User: A loop tyrosine, flanked by leucine and proline, marks this site on a DUF503 domain-containing protein from Thermotogota.

Target: MNIGVVNLRVRLFGVRSLKEKRGILRRLMNDLRKKYNISISEVGAHDSKNFFEIGIAMVNTDKAFIEKVFDAIIDYLELYPGMEVEEAEREVW

Starting antibody Fv: VH: QVQLVQSGAEVKKPGASVKVSCKASGYTFTDYQIHWVRQAPGQGLEWVGWIKPRSGKPFYAQKFRGRVTMTRDTSISTAYMELSRLRSDDTAVYYCARAVIPRGPGSVILDPWGRGTLVTVSS VL: QAVLTQPPSVSGAPGQRVTISCTGSSSDVDDDDYIHWYQQLPGTAPKLLIYENNKRASGVPDRFSGSKSGTSASLAITGLQAEDEADYYCQSLDISLHVVVFGGGTQLTVL

Backbone model:
């Protein structure tokens, strides 16, 4: 059994309020949960309209698959209008 | 007051390039994407692409890939759009607009718009 | 890519109500998609009018309203005035392709 975790710090563009940020984040996390077999939650920057921080966890028998899923999530965020991944810290063990 | 000020009208020959500027004021330039939209005479609005001003990363509509380059200079809060290998059907008013994203992926709005830059391509 | 279809023109007399439709394909416009509206007065840049289906932008009179049902959105203008004579565009975002989509535009004539 392999366990992967990644912490992402994401910059937001075009967001005018915390209410808008929270709506964006709720929809994003729901979409990622539907697409991937992951646990995901907001873990920091709760009071910033310009950032969010999310933690993602996954189990699999294949380390390379976990890494591929995390890469795919990061790529999705980089192409998403209004987002830019600034920091990504991951461990797989 | 949020404002986008665009460069003046251009007249170009086919095969040339044009670079249009869009200077932002009244807000933090690096917090909002800039979109480019063109409008040929008597025609509708056609989206060209966007740029993320902090990273400088652009995204282009497929029709313009290979001919358009979007850049910015954050020190003067200015975005640029360059269109190369101009054809007569590139004659249009080119607008810049600031993107606001109030509800995520399904809600990109353009507010405000620049006044537009007329680019005329004629032999 | 999503396609947004608008009538090419509409007209009304001063004081009347007019509506402008904006229809996407069933796969391109659904309950979660937002439609925004822009007004373009002659010789000027577009201006945000209605956002997120039914919210008025700052300074927009309440005689302008928007609605959306299924694959179809509508802009309604009541108490029509001469200064409402303009082109009107609906707009959405095709999330899967990351592209902004505009309707073809509707020319409003005030008779």
């Amino acid at each position: 059994m392999n366990i992967g975790v990644v912490n992402l710090r994401v910059r937001l563009f075009g967001v005018r309020s915390l209410k808008e940020k929270r709506g964006i984040l709720r929809r994003l996390m729901n979409d990622l949960r539907k697409k991937y077999n992951i646990s995901i939650s907001e873990v920091g920057a709760h009071d910033s309209k310009n950032f969010f921080e999310i933690g993602i966890a996954m189990v699999n028998t294949d380390k390379a698959f976990i890494e591929k899923v995390f890469d795919a999530i990061i790529d999705y965020l980089e192409l998403y209008p209004g987002m830019e991944v600034e920091e990504a810290e991951r461990e797989v063990w | 007051q949020v404002q986008l000020v665009q460069s003046g009208a251009e007249v170009k020959k086919p095969g040339a390039s044009v670079k249009v500027s869009c200077k932002a004021s009244g807000y933090t330039f690096t917090d909002y994407q800039i979109h480019w939209v063109r409008q040929a005479p008597g025609q509708g609005l056609e989206w060209v692409g966007w740029i993320k001003p902090r990273s400088g990363k652009p995204f282009y509509a497929q029709k313009f890939r290979g001919r358009v380059t979007m850049t910015r200079d954050t020190s003067i809060s200015t975005a640029y759009m360059e269109l190369s290998r101009l054809r007569s059907d590139d004659t249009a008013v080119y607008y810049c607009a600031r993107a606001v994203i109030p509800r995520g992926p399904g809600s990109v709005i353009l507010d405000p718009w620049g006044r537009g830059t007329l680019v005329t391509v004629s032999s | 890519q999503a396609v947004l279809t608008q009538p090419p023109s509409v007209s009304g007399a001063p004081g009347q109500r007019v509506t402008i439709s904006c229809t996407g394909s069933s796969s391109d416009v659904d309950d979660d998609d937002y439609i925004h509206w822009y007004q373009q007065l002659p010789g000027t840049a577009p201006k945000l009018l209605i956002y997120e289906n039914n919210k008025r932008a700052s300074g927009v009179p309440d005689r302008f309203s928007g609605s959306k049902s299924g694959t179809s959105a509508s802009l309604a203008i009541t108490g029509l005035q001469a200064e409402d004579e303009a082109d009107y565009y609906c707009q959405s975002l095709d999330i899967s392709l990351h592209v902004v989509v505009f309707g073809g535009g509707t020319q409003l004539t005030v008779l």

How should I read each step?

Expert: Every structure and every shift in binding is computed, not measured. Numbering runs sequentially along each chain, without an antibody scheme. Each step is compared with the working design, the best so far.

User: Up, down or flat: heavy-chain methionine in place of Asp31, glutamate in place of Arg54 and histidine in place of Pro102?

Expert: Far down, by prediction. The original residues meet target Gly14, Arg11, Phe13 and Glu20. The variant has no reliable placement, so contacts cannot explain the loss.

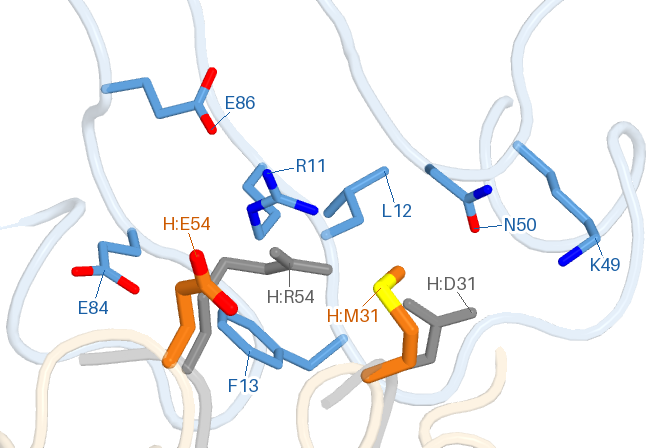
Heavy-chain Glu54 and Met31 (orange, old side chains gray) near target Arg11 and Phe13 (blue). These views use one predicted model apiece and draw its polar contacts as dashes; the text counts only contacts that most of the models share.

User: What's the outcome of tyrosine in place of heavy-chain Arg54 and threonine in place of light-chain Ile95?

Expert: No meaningful predicted shift, so neither is kept. Tyrosine still lies against target Arg11 and Phe13, without arginine's like charge. Threonine reaches target Tyr76 as the antibody repositions.

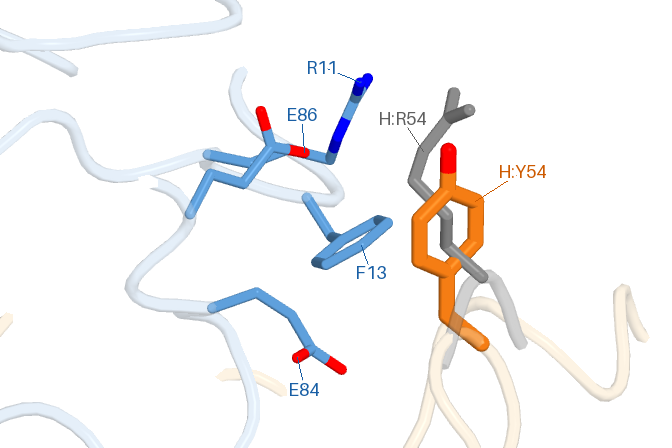
Heavy-chain tyrosine in place of Arg54, near target Arg11 and Phe13.

User: Should I avoid heavy-chain threonine in place of Asp31, tyrosine in place of Arg54 and proline in place of Gly106?

Expert: No, predicted binding improves, and all three carry forward. In a shifted pose, threonine trades a backbone hydrogen bond with target Gly14 for contact with Phe13. Tyrosine hydrogen-bonds to target Arg11. Proline rests against target Tyr76 and Tyr80, plausibly adding nonpolar contact that glycine lacks.

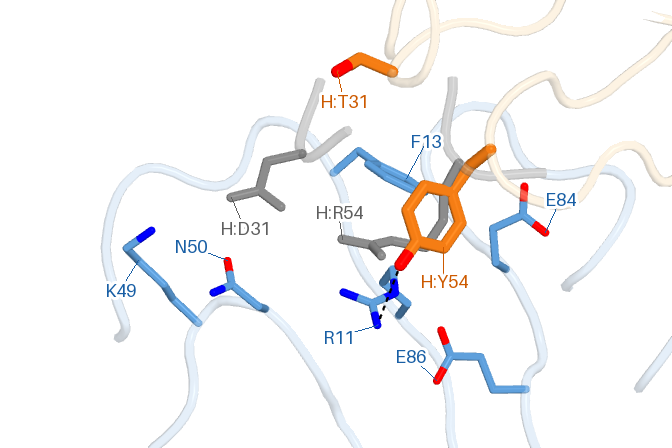
Heavy-chain Tyr54 and Thr31 mutations near target Arg11 and Phe13.

User: Which way does binding go with tyrosine in place of heavy-chain Pro106 and asparagine in place of light-chain His98?

Expert: Sharply down in the prediction, with no dependable pose. Proline contacts target Tyr76 and Tyr80, and histidine target Asp75. A large ring may not fit proline's space.

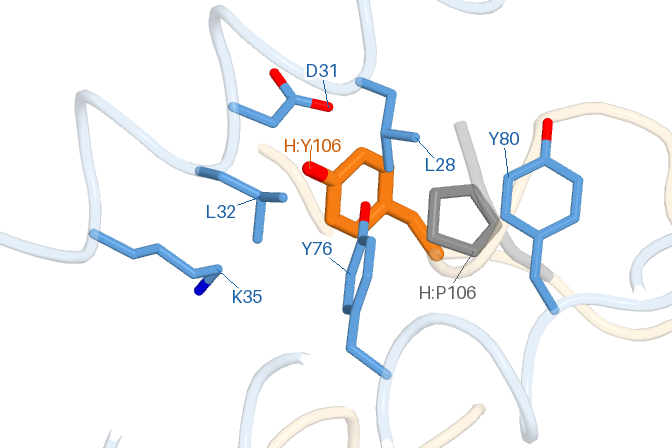
Heavy-chain Tyr106 mutation overlaid on the earlier pose, near target Tyr76 and Tyr80.

User: What comes of valine in place of heavy-chain Thr31 and tyrosine in place of light-chain Leu93?

Expert: A predicted reduction. Valine still touches target Phe13, while tyrosine contacts target Pro81 instead of Leu79. Heavy-chain Gln33 and Pro102 lose that proline, suggesting that tyrosine displaces them.

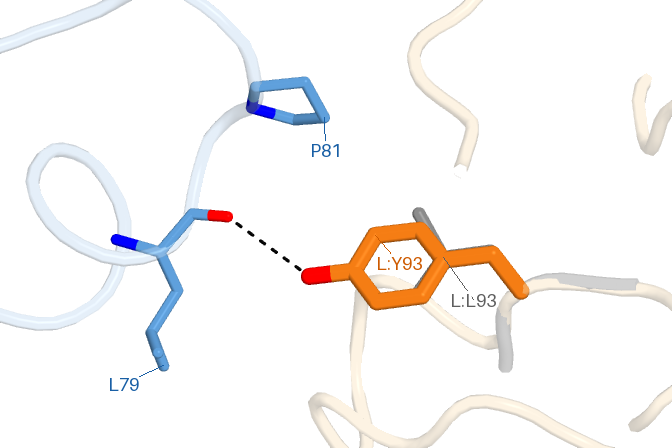
Light-chain Tyr93 mutation near target Leu79 and Pro81, with the old binder overlaid on the new pose.

User: Should I avoid heavy-chain leucine in place of Pro102 and histidine in place of Gly104, with isoleucine in place of light-chain Val29?

Expert: As a set, yes: predicted binding drops steeply. Proline contacts target Tyr80 and Pro81, glycine's backbone bonds to that tyrosine, and valine has no stable partner. The variant's pose is too uncertain to show a cause.

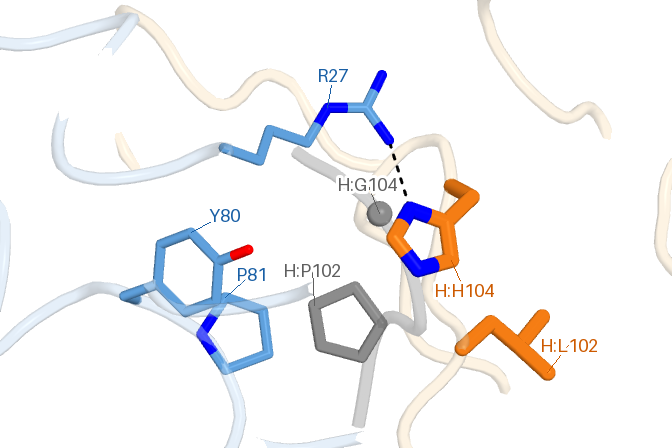
Heavy-chain His104 and Leu102 mutations near target Arg27, Tyr80 and Pro81.

User: Up, down or flat: heavy-chain threonine in place of Gln33 and histidine in place of Gly104, with threonine in place of light-chain Ile95?

Expert: Up, as predicted by the models, and all are kept. Heavy-chain Thr33 turns contact with target Pro81 into a hydrogen bond to its backbone. Histidine lies against target Arg27, giving up glycine's bond to Tyr80. Light-chain Thr95 leaves target Tyr76 to hydrogen-bond with Lys35. Small hydroxyl side chains may suit these polar partners, though no mutation is isolated.

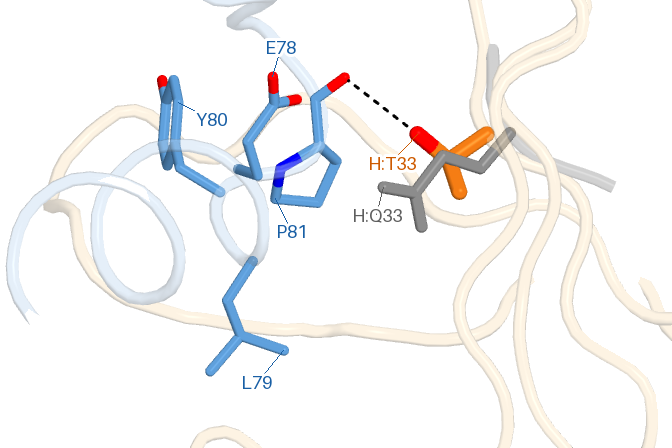
Heavy-chain threonine in place of Gln33, near target Pro81.

User: What's the outcome of heavy-chain threonine in place of Lys57, histidine in place of Phe59 and tyrosine in place of Arg103?

Expert: A large predicted reduction. Lysine's salt bridge to target Glu78 and arginine's backbone bond to target Arg27 disappear. No new residue makes lasting contact, which may explain the loss.

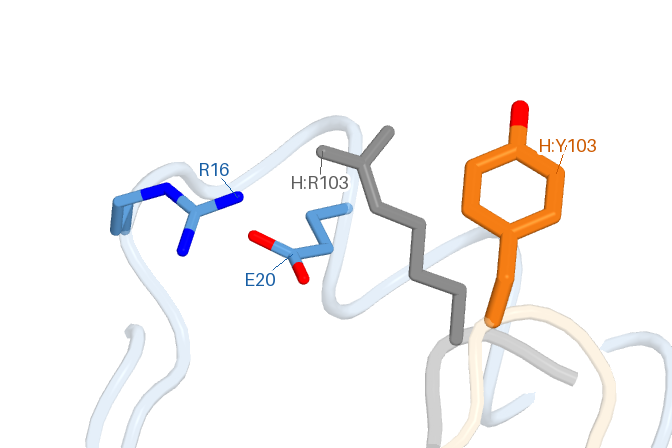
Heavy-chain tyrosine in place of Arg103, near target Arg16 and Glu20.

User: Should I avoid heavy-chain tyrosine in place of Lys52 and isoleucine in place of Pro105, with isoleucine in place of light-chain His98?

Expert: Yes, modelled binding plunges, leaving no trustworthy pose. Lysine bonds to the target backbone at Glu78, Tyr80 and Met83, which one hydroxyl probably cannot replicate. Proline's contact with target Leu28 and histidine's with Ala72 are also at stake.

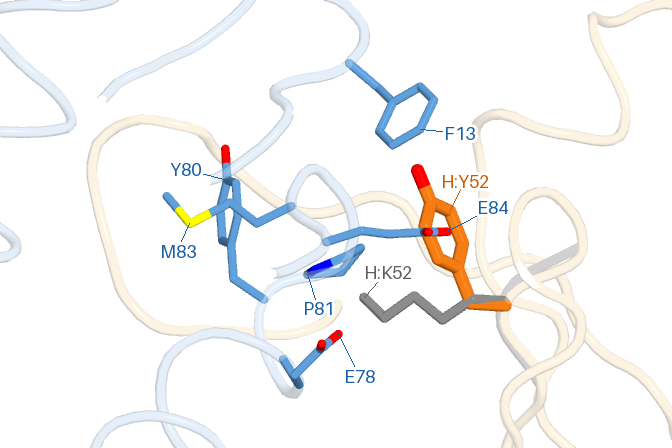
Heavy-chain Tyr52 mutation overlaid on the earlier pose, near target Glu78, Tyr80 and Met83.

User: Up, down or flat with glutamate in place of heavy-chain His104 and phenylalanine in place of light-chain Leu93?

Expert: Far down, by prediction, and the placement is uncertain. Histidine contacts target Arg27, and leucine target Leu79. Both aromatic replacements for this leucine accompany losses, hinting at limited room.

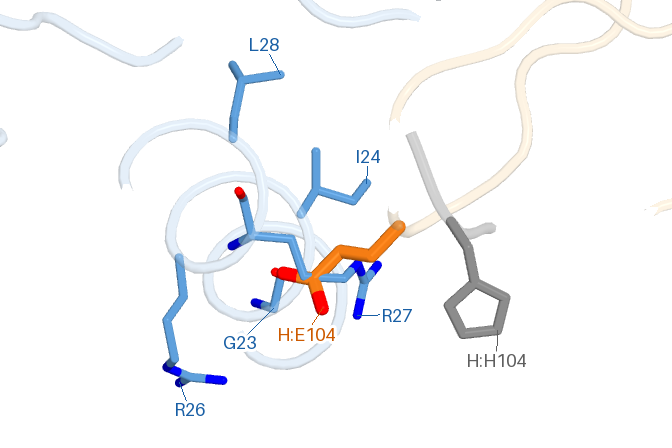
Heavy-chain Glu104 mutation overlaid on the earlier pose, near target Arg27 and Leu28.

User: What results from heavy-chain glutamate in place of both Tyr54 and Ser55?

Expert: A large computed loss, without a settled pose. Tyrosine hydrogen-bonds to target Arg11, and serine to target Glu84. The added acids may be repelled by target Glu84 and Glu86.

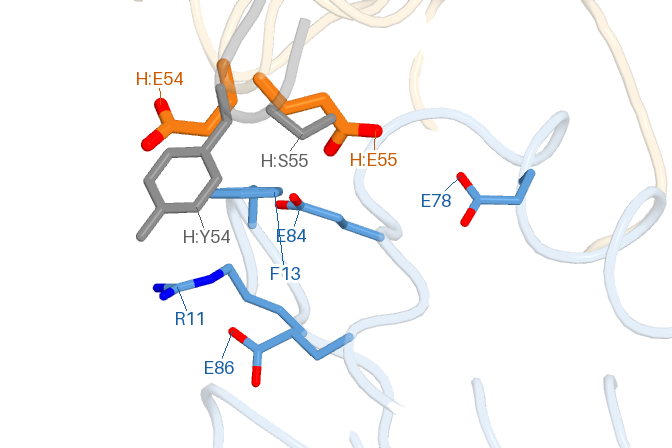
Heavy-chain Glu54 and Glu55 mutations near target Arg11, Glu84 and Glu86.

User: Should I avoid arginine in place of heavy-chain Ser107 and aspartate in place of light-chain Ser96?

Expert: No, expected binding rises, and both join the working design. Aspartate forms a salt bridge with target Lys35, where serine has no steady partner. Arginine, like its predecessor, only grazes target Pro81. The charge pair plausibly helps, but contacts also change elsewhere.

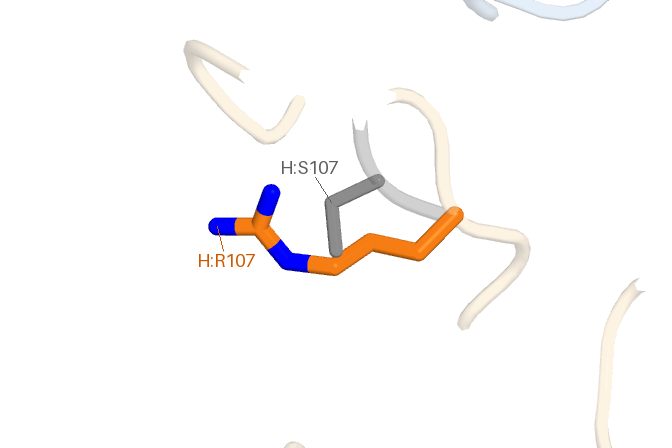
Heavy-chain arginine in place of Ser107, with no target residue close enough to draw.

User: Which way for heavy-chain histidine in place of Lys57 and phenylalanine in place of Pro106?

Expert: Steeply down in the prediction, with no reliable pose. Lysine pairs with target Glu78, and proline nestles against target Tyr76, Leu79 and Tyr80. Lost charge or added bulk could be responsible.

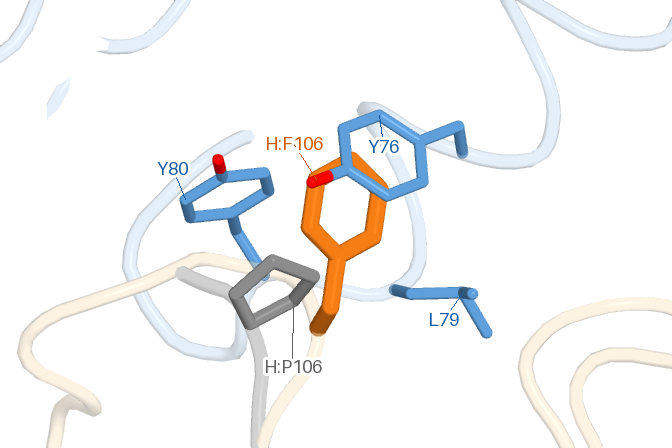
Heavy-chain Phe106 mutation overlaid on the earlier pose, near target Tyr76, Leu79 and Tyr80.

User: What's the outcome of heavy-chain arginine in place of Tyr54 and lysine in place of Ser55?

Expert: A large predicted reduction. Arginine gains salt bridges to target Glu84 and Glu86, but loses Phe13 and brings positive charge beside Arg11. Lysine keeps touching target Glu84, though serine's hydroxyl is gone. Matching the acids apparently isn't enough.

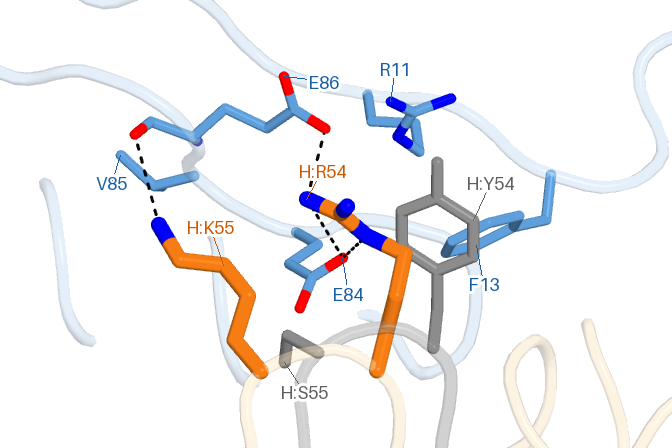
Heavy-chain Arg54 and Lys55 mutations near target Arg11, Glu84 and Glu86.

User: Should I avoid heavy-chain proline in place of Ile101 and leucine in place of Pro102?

Expert: No, modelled binding improves, and both stay. The new proline gives up target Gly82 and only brushes Pro81. Leucine exchanges target Pro81 for Leu12, Tyr80, Gly82 and Met83, plausibly filling a nonpolar patch. The same leucine accompanies an earlier loss, so context seems to matter.

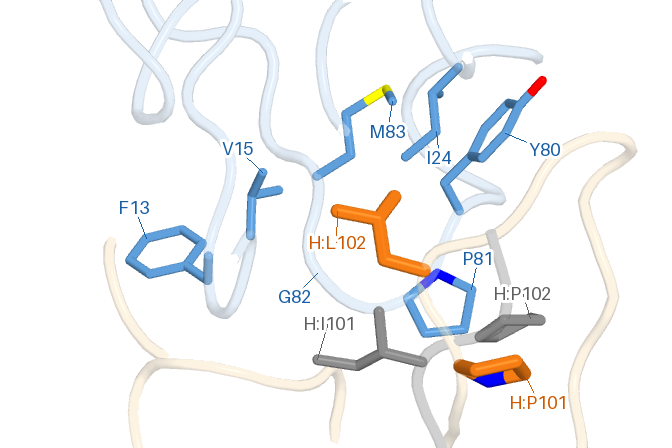
Heavy-chain Leu102 and Pro101 mutations near target Tyr80, Pro81 and Met83.

User: Up, down or flat: heavy-chain histidine in place of Tyr54 and glycine in place of His104?

Expert: Far down, by prediction. The new histidine hydrogen-bonds to target Glu84 but lacks tyrosine's bond to Arg11. Glycine surrenders bonds to target Asp31 and Tyr80 and close packing against Arg27 and Leu28. Either loss could matter.

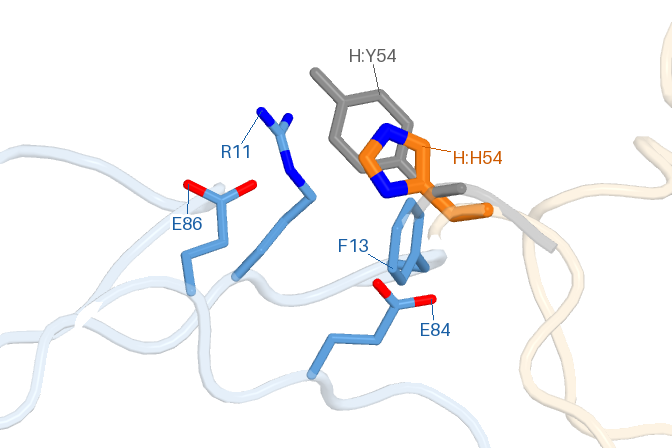
Heavy-chain histidine in place of Tyr54, near target Arg11 and Glu84.

User: What comes of aspartate in place of heavy-chain Ser55 and glycine in place of light-chain Asp96?

Expert: A large predicted reduction, with no credible pose. Serine hydrogen-bonds to target Glu84, which aspartate may repel, and glycine cannot keep the salt bridge to target Lys35.

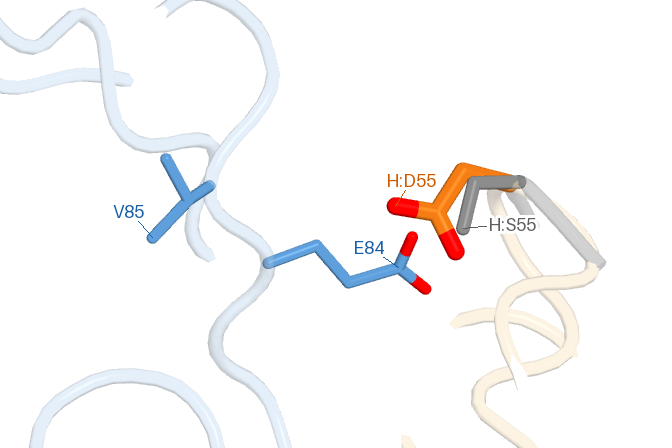
Heavy-chain Asp55 mutation overlaid on the earlier pose, near target Glu84 and Val85.

User: Which design is best overall?

Expert: The working design, predicted to bind far better than the start, with a confidently modelled interface. It carries heavy-chain Thr31, Thr33, Tyr54, Pro101, Leu102, His104, Pro106 and Arg107, plus light-chain Thr95 and Asp96.

Its sequence: VH: QVQLVQSGAEVKKPGASVKVSCKASGYTFTTYTIHWVRQAPGQGLEWVGWIKPYSGKPFYAQKFRGRVTMTRDTSISTAYMELSRLRSDDTAVYYCARAVPLRHPPRVILDPWGRGTLVTVSS VL: QAVLTQPPSVSGAPGQRVTISCTGSSSDVDDDDYIHWYQQLPGTAPKLLIYENNKRASGVPDRFSGSKSGTSASLAITGLQAEDEADYYCQSLDTDLHVVVFGGGTQLTVL

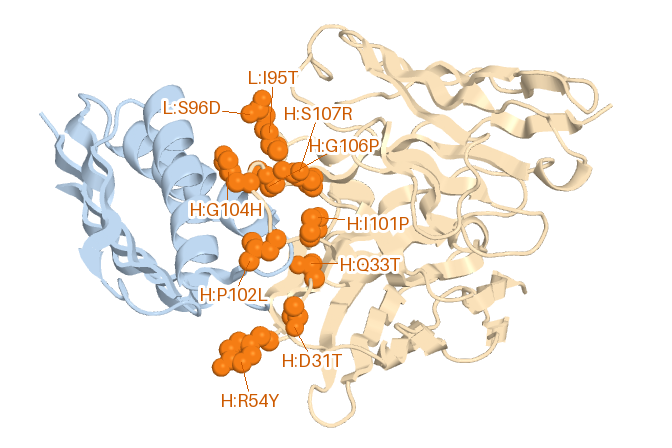
The final complex, target pale blue and binder pale orange, with mutated side chains as orange spheres.

User: What does this target want from a binder?

Expert: The predictions favor compact nonpolar side chains against target Tyr76, Leu79, Tyr80 and Met83, supplied by heavy-chain Leu102 and Pro106 and light-chain Leu93. Around these they favor polar partners: heavy-chain Lys52 for the target loop's backbone, Tyr54 for target Arg11 and Phe13, Ser55 for target Glu84, and His104 for target Asp31 and Tyr80. Salt bridges join heavy-chain Lys57 to target Glu78 and light-chain Asp96 to target Lys35.

They disfavor charges at heavy-chain positions 54 and 55, aromatics at heavy-chain 106 or light-chain 93, and losing either of those heavy-chain lysines. Since the mutations come in groups, each preference remains an inference.